The binder covers a mostly helical surface of its target, a TIGR02646 family protein from Gammaproteobacteria. Hydrophobic side chains lie there among many acidic residues and a few basic ones.

Target sequence: MKKLVRSNAPACLANLVSGRDGWESADKTQIWEAIDIMQGGFCAYCECKLSRKHIEHFKTRTSYTHLTFDWNNLFGSCGDSSQKGGWKRCGIYKDNGAGAYDPEHLIKPDIDNPSDYLLFLTTGDVRPHANLSAEDKFIATETIRVLNLNNDPVLFGSRKSAIIAELKEIEVFYELMAEQTGDDFDELLQDELSRIKSLEFSTALTHAWCYNTKY

Starting design, a 93-residue minibinder: MSKEKREVIEAVQRLLIKAFGPSISERLKKLIARVLYVKVGLPGISAKEIGREGEKYLEERRKELPSATKLEKVKILLEALEKAANEIRRRSQ

Backbone model:
Amino acid sequence: MKKLVRSNAPACLANLVSGRDGWESADKTQIWEAIDIMQGGFCAYCECKLSRKHIEHFKTRTSYTHLTFDWNNLFGSCGDSSQKGGWKRCGIYKDNGAGAYDPEHLIKPDIDNPSDYLLFLTTGDVRPHANLSAEDKFIATETIRVLNLNNDPVLFGSRKSAIIAELKEIEVFYELMAEQTGDDFDELLQDELSRIKSLEFSTALTHAWCYNTKY
Amino acid sequence: MSKEKREVIEAVQRLLIKAFGPSISERLKKLIARVLYVKVGLPGISAKEIGREGEKYLEERRKELPSATKLEKVKILLEALEKAANEIRRRSQ
């Protein structure tokens, strides 16, 4: 999960009124255009490349009907409502499989910086970042639980595979650059970080490159 | 990236193929060549000269390569390039 910069609200939302208009009245094409600017074609929560997808209400329409057309309440999430037999992860799991939760205890990626809360391990796991307050640790823990970021085998396997594909380059980079510091080191690292920004699970890959430097 | 920098990096990539053989991945080859460009101090050195002199000093170490690990092969090439670059710089003084 990475920090998102909210794009401009789609014009179609301006004239829709919660309670009067149904969600089906929203121009999903305009909303997806804005989501794709904000998210680059990746899931807001797990960073998988979006294929089967839905417009995710961060606060559900059932409990927060007044936010139905609020742009600040919308993300793109993996999965769609036509899937049988599985509320696997991310928005689908949050809305159907997570049980009770308070959305104020979840990381909201357009407001919060998720890397302040979450640490991705080279094992494929995600956990609360070190040295969090009790409140922030609870937010990190609830976000992992409610979005099922650790227990979906497909997500875990895909994230681990992406990390493994980087490990040889990381090892070689830090072995060769062991005593190199300053602008040359920073430039080479930033080139690798820039490359991985366009990939699935780019936050987990960034953590592998940045936190593996010292072992 | 300047044309000159790209040509030097490509020359180093060709030497990496000689050290590793064709099995080295494109990503690893490109990464190592860029690291060696910085670590050896190849800015301002001709791609033609570093390719020639680098190959010469790498060939002197040919017998070590079959038993070398991936990191050892990179270190052998690093040392060959350092020797080559020092000779090229000395000629231009």
């Amino acid at each position: 999960m990475k920090k998102l910069v909210r794009s401009n609200a789609p014009a179609c939302l301006a004239n829709l009124v919660s309670g009067r208009d149904g969600w089906e009245s929203a121009d999903k094409t305009q909303i997806w255009e804005a989501i794709d600017i904000m998210q680059g074609g990746f899931c807001a929560y797990c960073e998988c490349k979006l294929s089967r997808k839905h417009i995710e209400h961060f606060k559900t329409r059932t409990s927060y009907t007044h936010l139905t057309f609020d742009w600040n309440n919308l993300f793109g999430s993996c999965g769609d409502s036509s899937q049988k037999g599985g509320w696997k992860r991310c928005g689908i799991y949050k809305d159907n499989g997570a049980g009770a939760y308070d959305p104020e205890h979840l990381i909201k990626p357009d407001i919060d910086n998720p890397s302040d809360y979450l640490l991705f391990l080279t094992t494929g796991d995600v956990r609360p970042h070190a040295n969090l307050s009790a409140e922030d640790k609870f937010i990190a823990t609830e976000t992992i639980r409610v979005l099922n970021l650790n227990n979906d085998p497909v997500l875990f396997g895909s994230r681990k595979s992406a990390i493994i594909a980087e490990l040889k380059e990381i090892e070689v980079f830090y072995e060769l650059m062991a005593e190199q510091t300053g602008d040359d080191f920073d430039e080479l690292l930033q080139d690798e970080l820039s490359r991985i920004k366009s990939l699935e699970f780019s936050t987990a890959l960034t953590h592998a490159w940045c936190y593996n430097t010292k072992y | 990236m300047s044309k000159e920098k790209r040509e030097v990096i490509e020359a180093v990539q060709r030497l990496l193929i000689k050290a590793f053989g064709p099995s080295i991945s494109e990503r690893l080859k490109k990464l190592i060549a860029r690291v060696l460009y910085v670590k050896v101090g190849l800015p301002g050195i001709s791609a033609k000269e570093i390719g020639r002199e680098g190959e010469k000093y790498l060939e002197e170490r040919r017998k070590e390569l079959p038993s070398a690990t991936k990191l050892e092969k990179v270190k052998i090439l690093l040392e060959a390039l350092e020797k080559a670059a020092n000779e090229i710089r000395r000629r231009s003084q």

Every structure and binding outcome here comes from computation, not experiment. Binder helices 2 and 4 face the target, whose hydrophobic patch includes V172, F173, L176 and M177. Residues numbered above 93 are the target's, and all others named are the binder's. Each trial edits the best design so far, called the parent, and is compared with it.

## Trial 1: R27F

On helix 2, R27 forms salt bridges with target E166 and E169 and a hydrogen bond to the A165 backbone, while lying near the like-charged R195. With phenylalanine here, predicted binding is weaker. The model cannot place the variant reliably, plausibly because the ring supplies neither the charge nor the hydrogen bond.

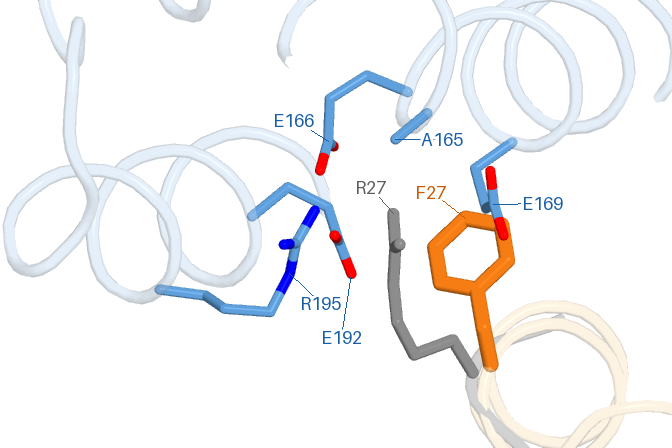
R27F laid onto the parent's pose, with the old side chain gray, the new one orange, and target A165, E166, E169 and R195 blue. These views use one predicted model apiece and draw its polar contacts as dashes; a bond that most other predictions lack is treated as absent in the text.

## Trial 2: R34L

Leucine replaces R34, a helix 2 residue that pairs with target E192. The predicted effect is negative. No dependable pose emerges, and the likely cost is the loss of a positive charge facing an acidic stretch.

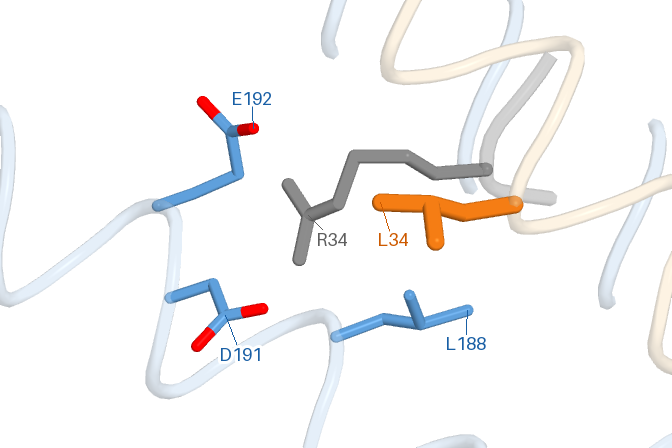
R34L beside target L188, D191 and E192.

## Trial 3: V35Y

V35, on helix 2, rests against target L176 and M177. Its tyrosine variant comes out behind in the prediction. The new contacts are uncertain, but a large ring may not fit where the compact valine sits.

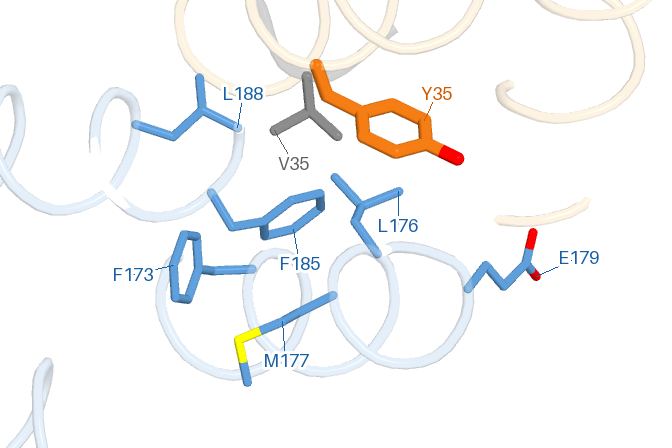
V35Y with target F173, L176, M177 and L188.

## Trial 4: R27K

Lysine replaces the arginine that reaches target A165, E166 and E169. Predicted binding is stronger, and R27K is carried forward. K27 keeps the backbone hydrogen bond and the E166 salt bridge, and now lies against E169 and R195. Its smaller charged group may fit better beside R195, though the like charges stay close and the E169 salt bridge is gone.

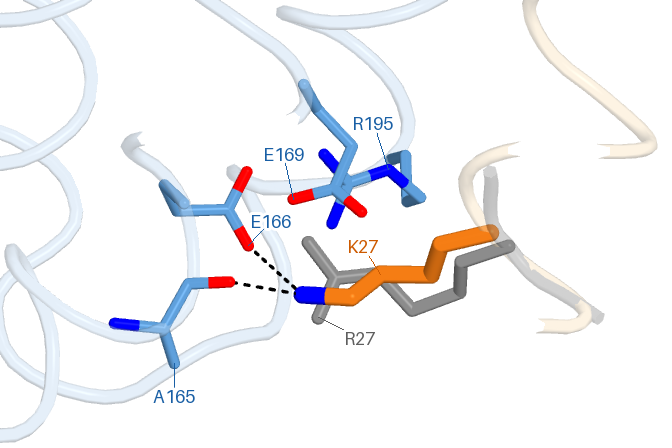
R27K among target A165, E166, E169 and R195.

## Trial 5: R34Y and V38K

In this parent, R34 pairs with target D191, while V38, a turn further along helix 2, touches D184 and L188. With tyrosine and lysine in their places, the design is far less likely to bind, by the model. Its placement is unresolved. The lost salt bridge, the longer side chain at 38, or both could be responsible.

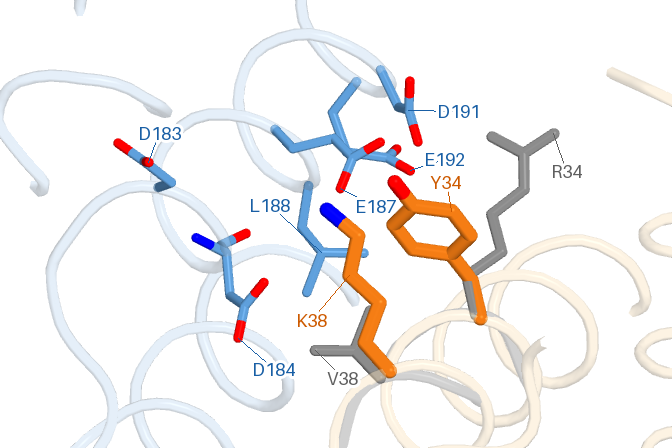
R34Y and V38K laid onto the parent's pose, near target D184, L188, D191 and E192.

## Trial 6: I32Y

Tyrosine takes the place of I32, which meets target V172 from helix 2. The predicted effect is strongly negative. There is no trustworthy pose to inspect, but the ring may be hard to accommodate among this parent's side chains.

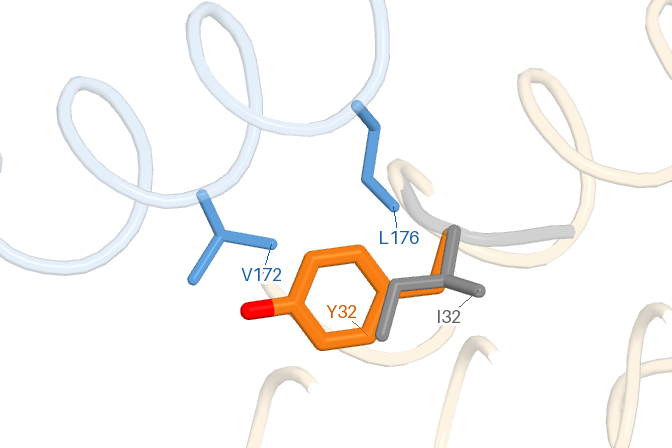
I32Y next to target V172 and L176.

## Trial 7: V38L

V38, in contact with target D184 and L188, grows by one carbon to leucine. Predicted binding is much weaker, and the model settles on no clear arrangement. Since both residues are hydrophobic, size or branching is the likelier cause.

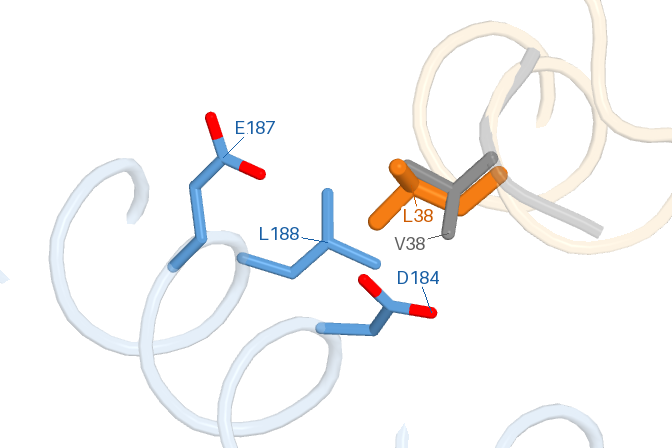
V38L facing target D184, E187 and L188.

## Trial 8: L31Y

L31 sits on helix 2 against target E169, F173 and E192. Changing it to tyrosine puts the design far behind in the prediction. The complex is too uncertain to give contacts; a spot that suits leucine may be too tight for a rigid ring.

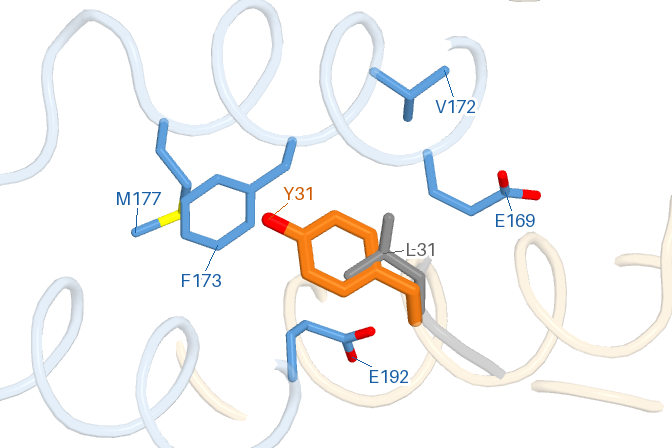
L31Y laid onto the parent's pose, with target E169, F173 and E192.

## Trial 9: V38L and L71I

Leucine again replaces V38 beside target D184 and L188, and isoleucine replaces L71, which touches E175 from helix 4. By the model, this pair is much less likely to bind. No reliable pose results. V38L alone already carries a large penalty, so L71I evidently fails to rescue it, and its own effect is unknown.

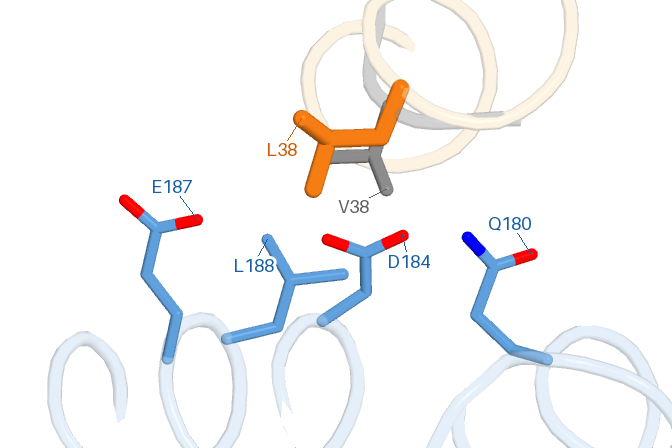
The V38L edit of this pair, near target Q180, D184, E187 and L188.

## Trial 10: K70D

K70, on helix 4, only grazes target V172 in the parent, and in the starting design it lies near K168. With aspartate here, predicted binding is much stronger, and K70D joins the parent. D70 rests against K168 and forms a salt bridge with it, while binder L28 loses contact with V172. The gain probably comes from turning a possible repulsion into an attraction.

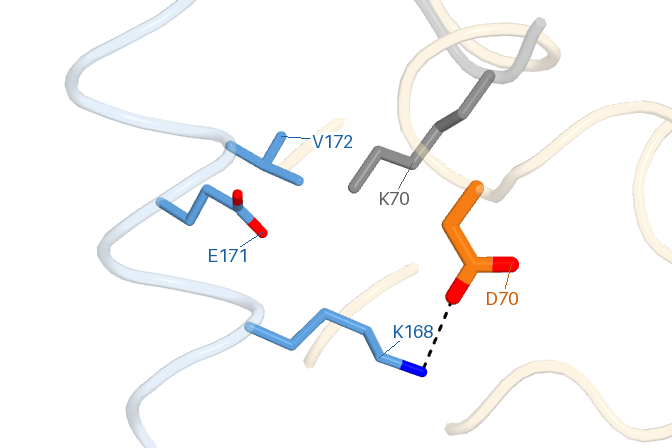
K70D with target K168, E171 and V172.

## Trial 11: L28S and I32Y

On helix 2, L28 lies against target K168 and E169, and I32 against V172. They become serine and tyrosine. The variant comes out ahead in the prediction, and both edits are kept.

S28 hydrogen-bonds to E169, and Y32 covers E169 and V172. Further along, R34 gains contact with L188, V38 loses L188 and gains Q180, and K39 gains M177. Positions 28 and 32 are a helical turn apart, so serine may make room for the ring that fares poorly in trial 6. This parent also carries D70, however, so the reversal cannot be assigned to L28S alone.

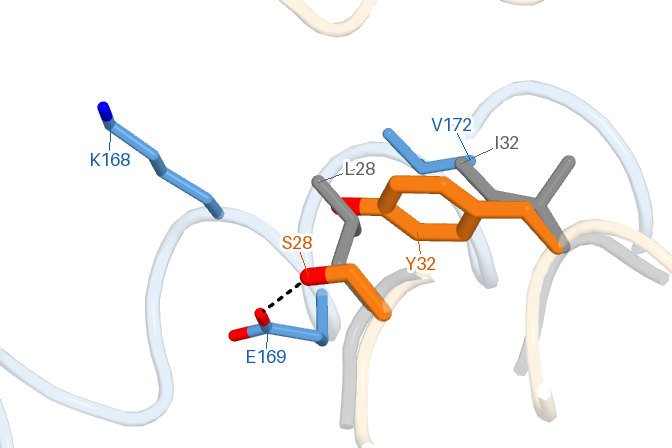
L28S and I32Y beside target K168, E169 and V172.

## Trial 12: R34E and V38S

R34 now touches target L188 and pairs with D191, while V38 meets M177, Q180 and D184. Substituting glutamate and serine has a strongly negative predicted effect. The binder adopts a different pose, in which E34 has no lasting partner and S38 just brushes Q180. Repulsion from the acidic surface and lost hydrophobic packing may both contribute.

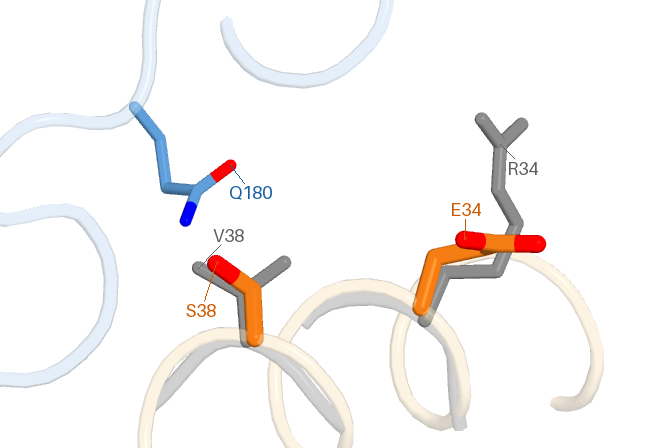
R34E and V38S near target Q180, with the parent laid onto the new pose.

## Trial 13: L31R and V38W

Arginine replaces L31 against target E169, F173 and E192, and tryptophan replaces V38 against M177, Q180 and D184. The design falls far behind in the prediction, with no well-defined complex. Nearby glutamates might seem to invite arginine, but burying its charge beside F173 could be costly, as could the bulk of tryptophan.

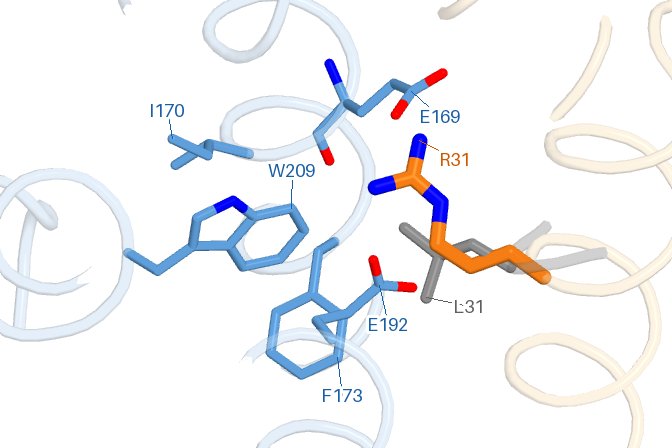
The L31R edit among target E169, F173, E192 and W209.

## Trial 14: L31N and L71G

L31, still on target E169, F173 and E192, becomes asparagine, and L71, now on E171, V172 and E175, becomes glycine. Predicted binding is far weaker. The binder's position is left in doubt. Both edits remove hydrophobic surface, and glycine may also loosen helix 4, but their effects cannot be separated.

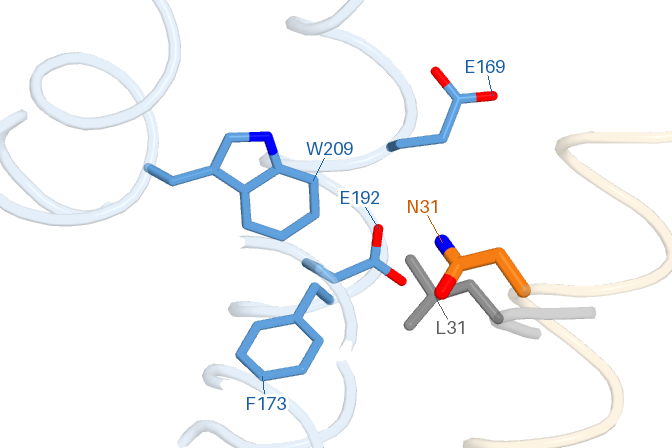
The L31N edit with target E169, F173, E192 and W209.

## Trial 15: Y32F

This edit removes the hydroxyl from Y32, which lies on target E169 and V172. Predicted binding is essentially unchanged, and the parent keeps tyrosine. F32 touches the same residues, suggesting that the ring matters more than the hydroxyl. Elsewhere, binder K75 gains contact with E175, and K39 stops packing against L176 and M177.

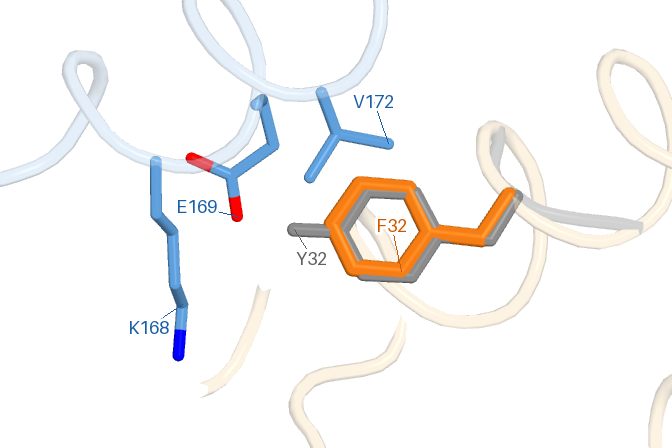
Y32F beside target K168, E169 and V172.

## The resulting design

The best design overall is that of trial 11, carrying R27K, L28S, I32Y and K70D. Its predicted binding is much stronger than the starting design's, and its interface is modelled with confidence.

Final sequence: MSKEKREVIEAVQRLLIKAFGPSISEKSKKLYARVLYVKVGLPGISAKEIGREGEKYLEERRKELPSATDLEKVKILLEALEKAANEIRRRSQ

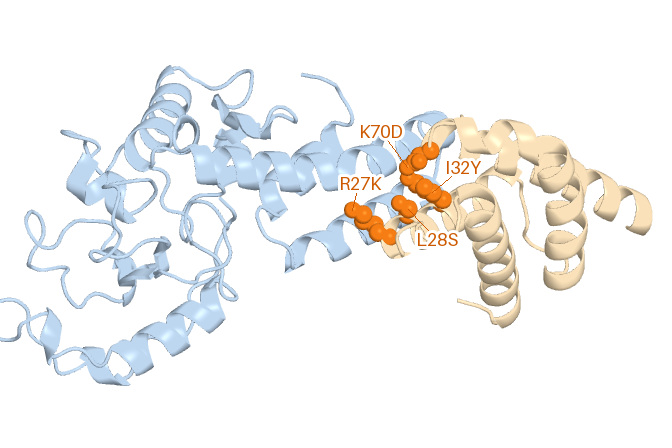
The final complex, with the target pale blue, the binder pale orange, and the side chains that differ from the start as orange spheres.

## What this target wants

The predictions favor modestly sized aliphatic side chains along helix 2: leucine at 31 against target F173, valine at 35 against L176 and M177, and valine at 38 near M177, Q180 and D184. Either tyrosine or phenylalanine serves at 32, over E169 and V172, when S28 and D70 are present. Binder L71, V74 and K75 extend the cover over V172 and L176, and K39 hydrogen-bonds to the L176 backbone, though none of these is tested alone.

Around that patch, the model prefers complementary polar groups: lysine at 27 for E166 and the A165 backbone, arginine at 34 for D191, and aspartate at 70 for K168. Serine at 28, tested only together with Y32, adds a hydrogen bond to E169.

The predictions argue against removing the positive charge at 27 or 34, placing lysine at 70, or enlarging 31, 35 or 38, even from valine to leucine at 38. Polar residues at 31 or 38 and glycine at 71 also look unfavorable, although that evidence comes only from paired edits.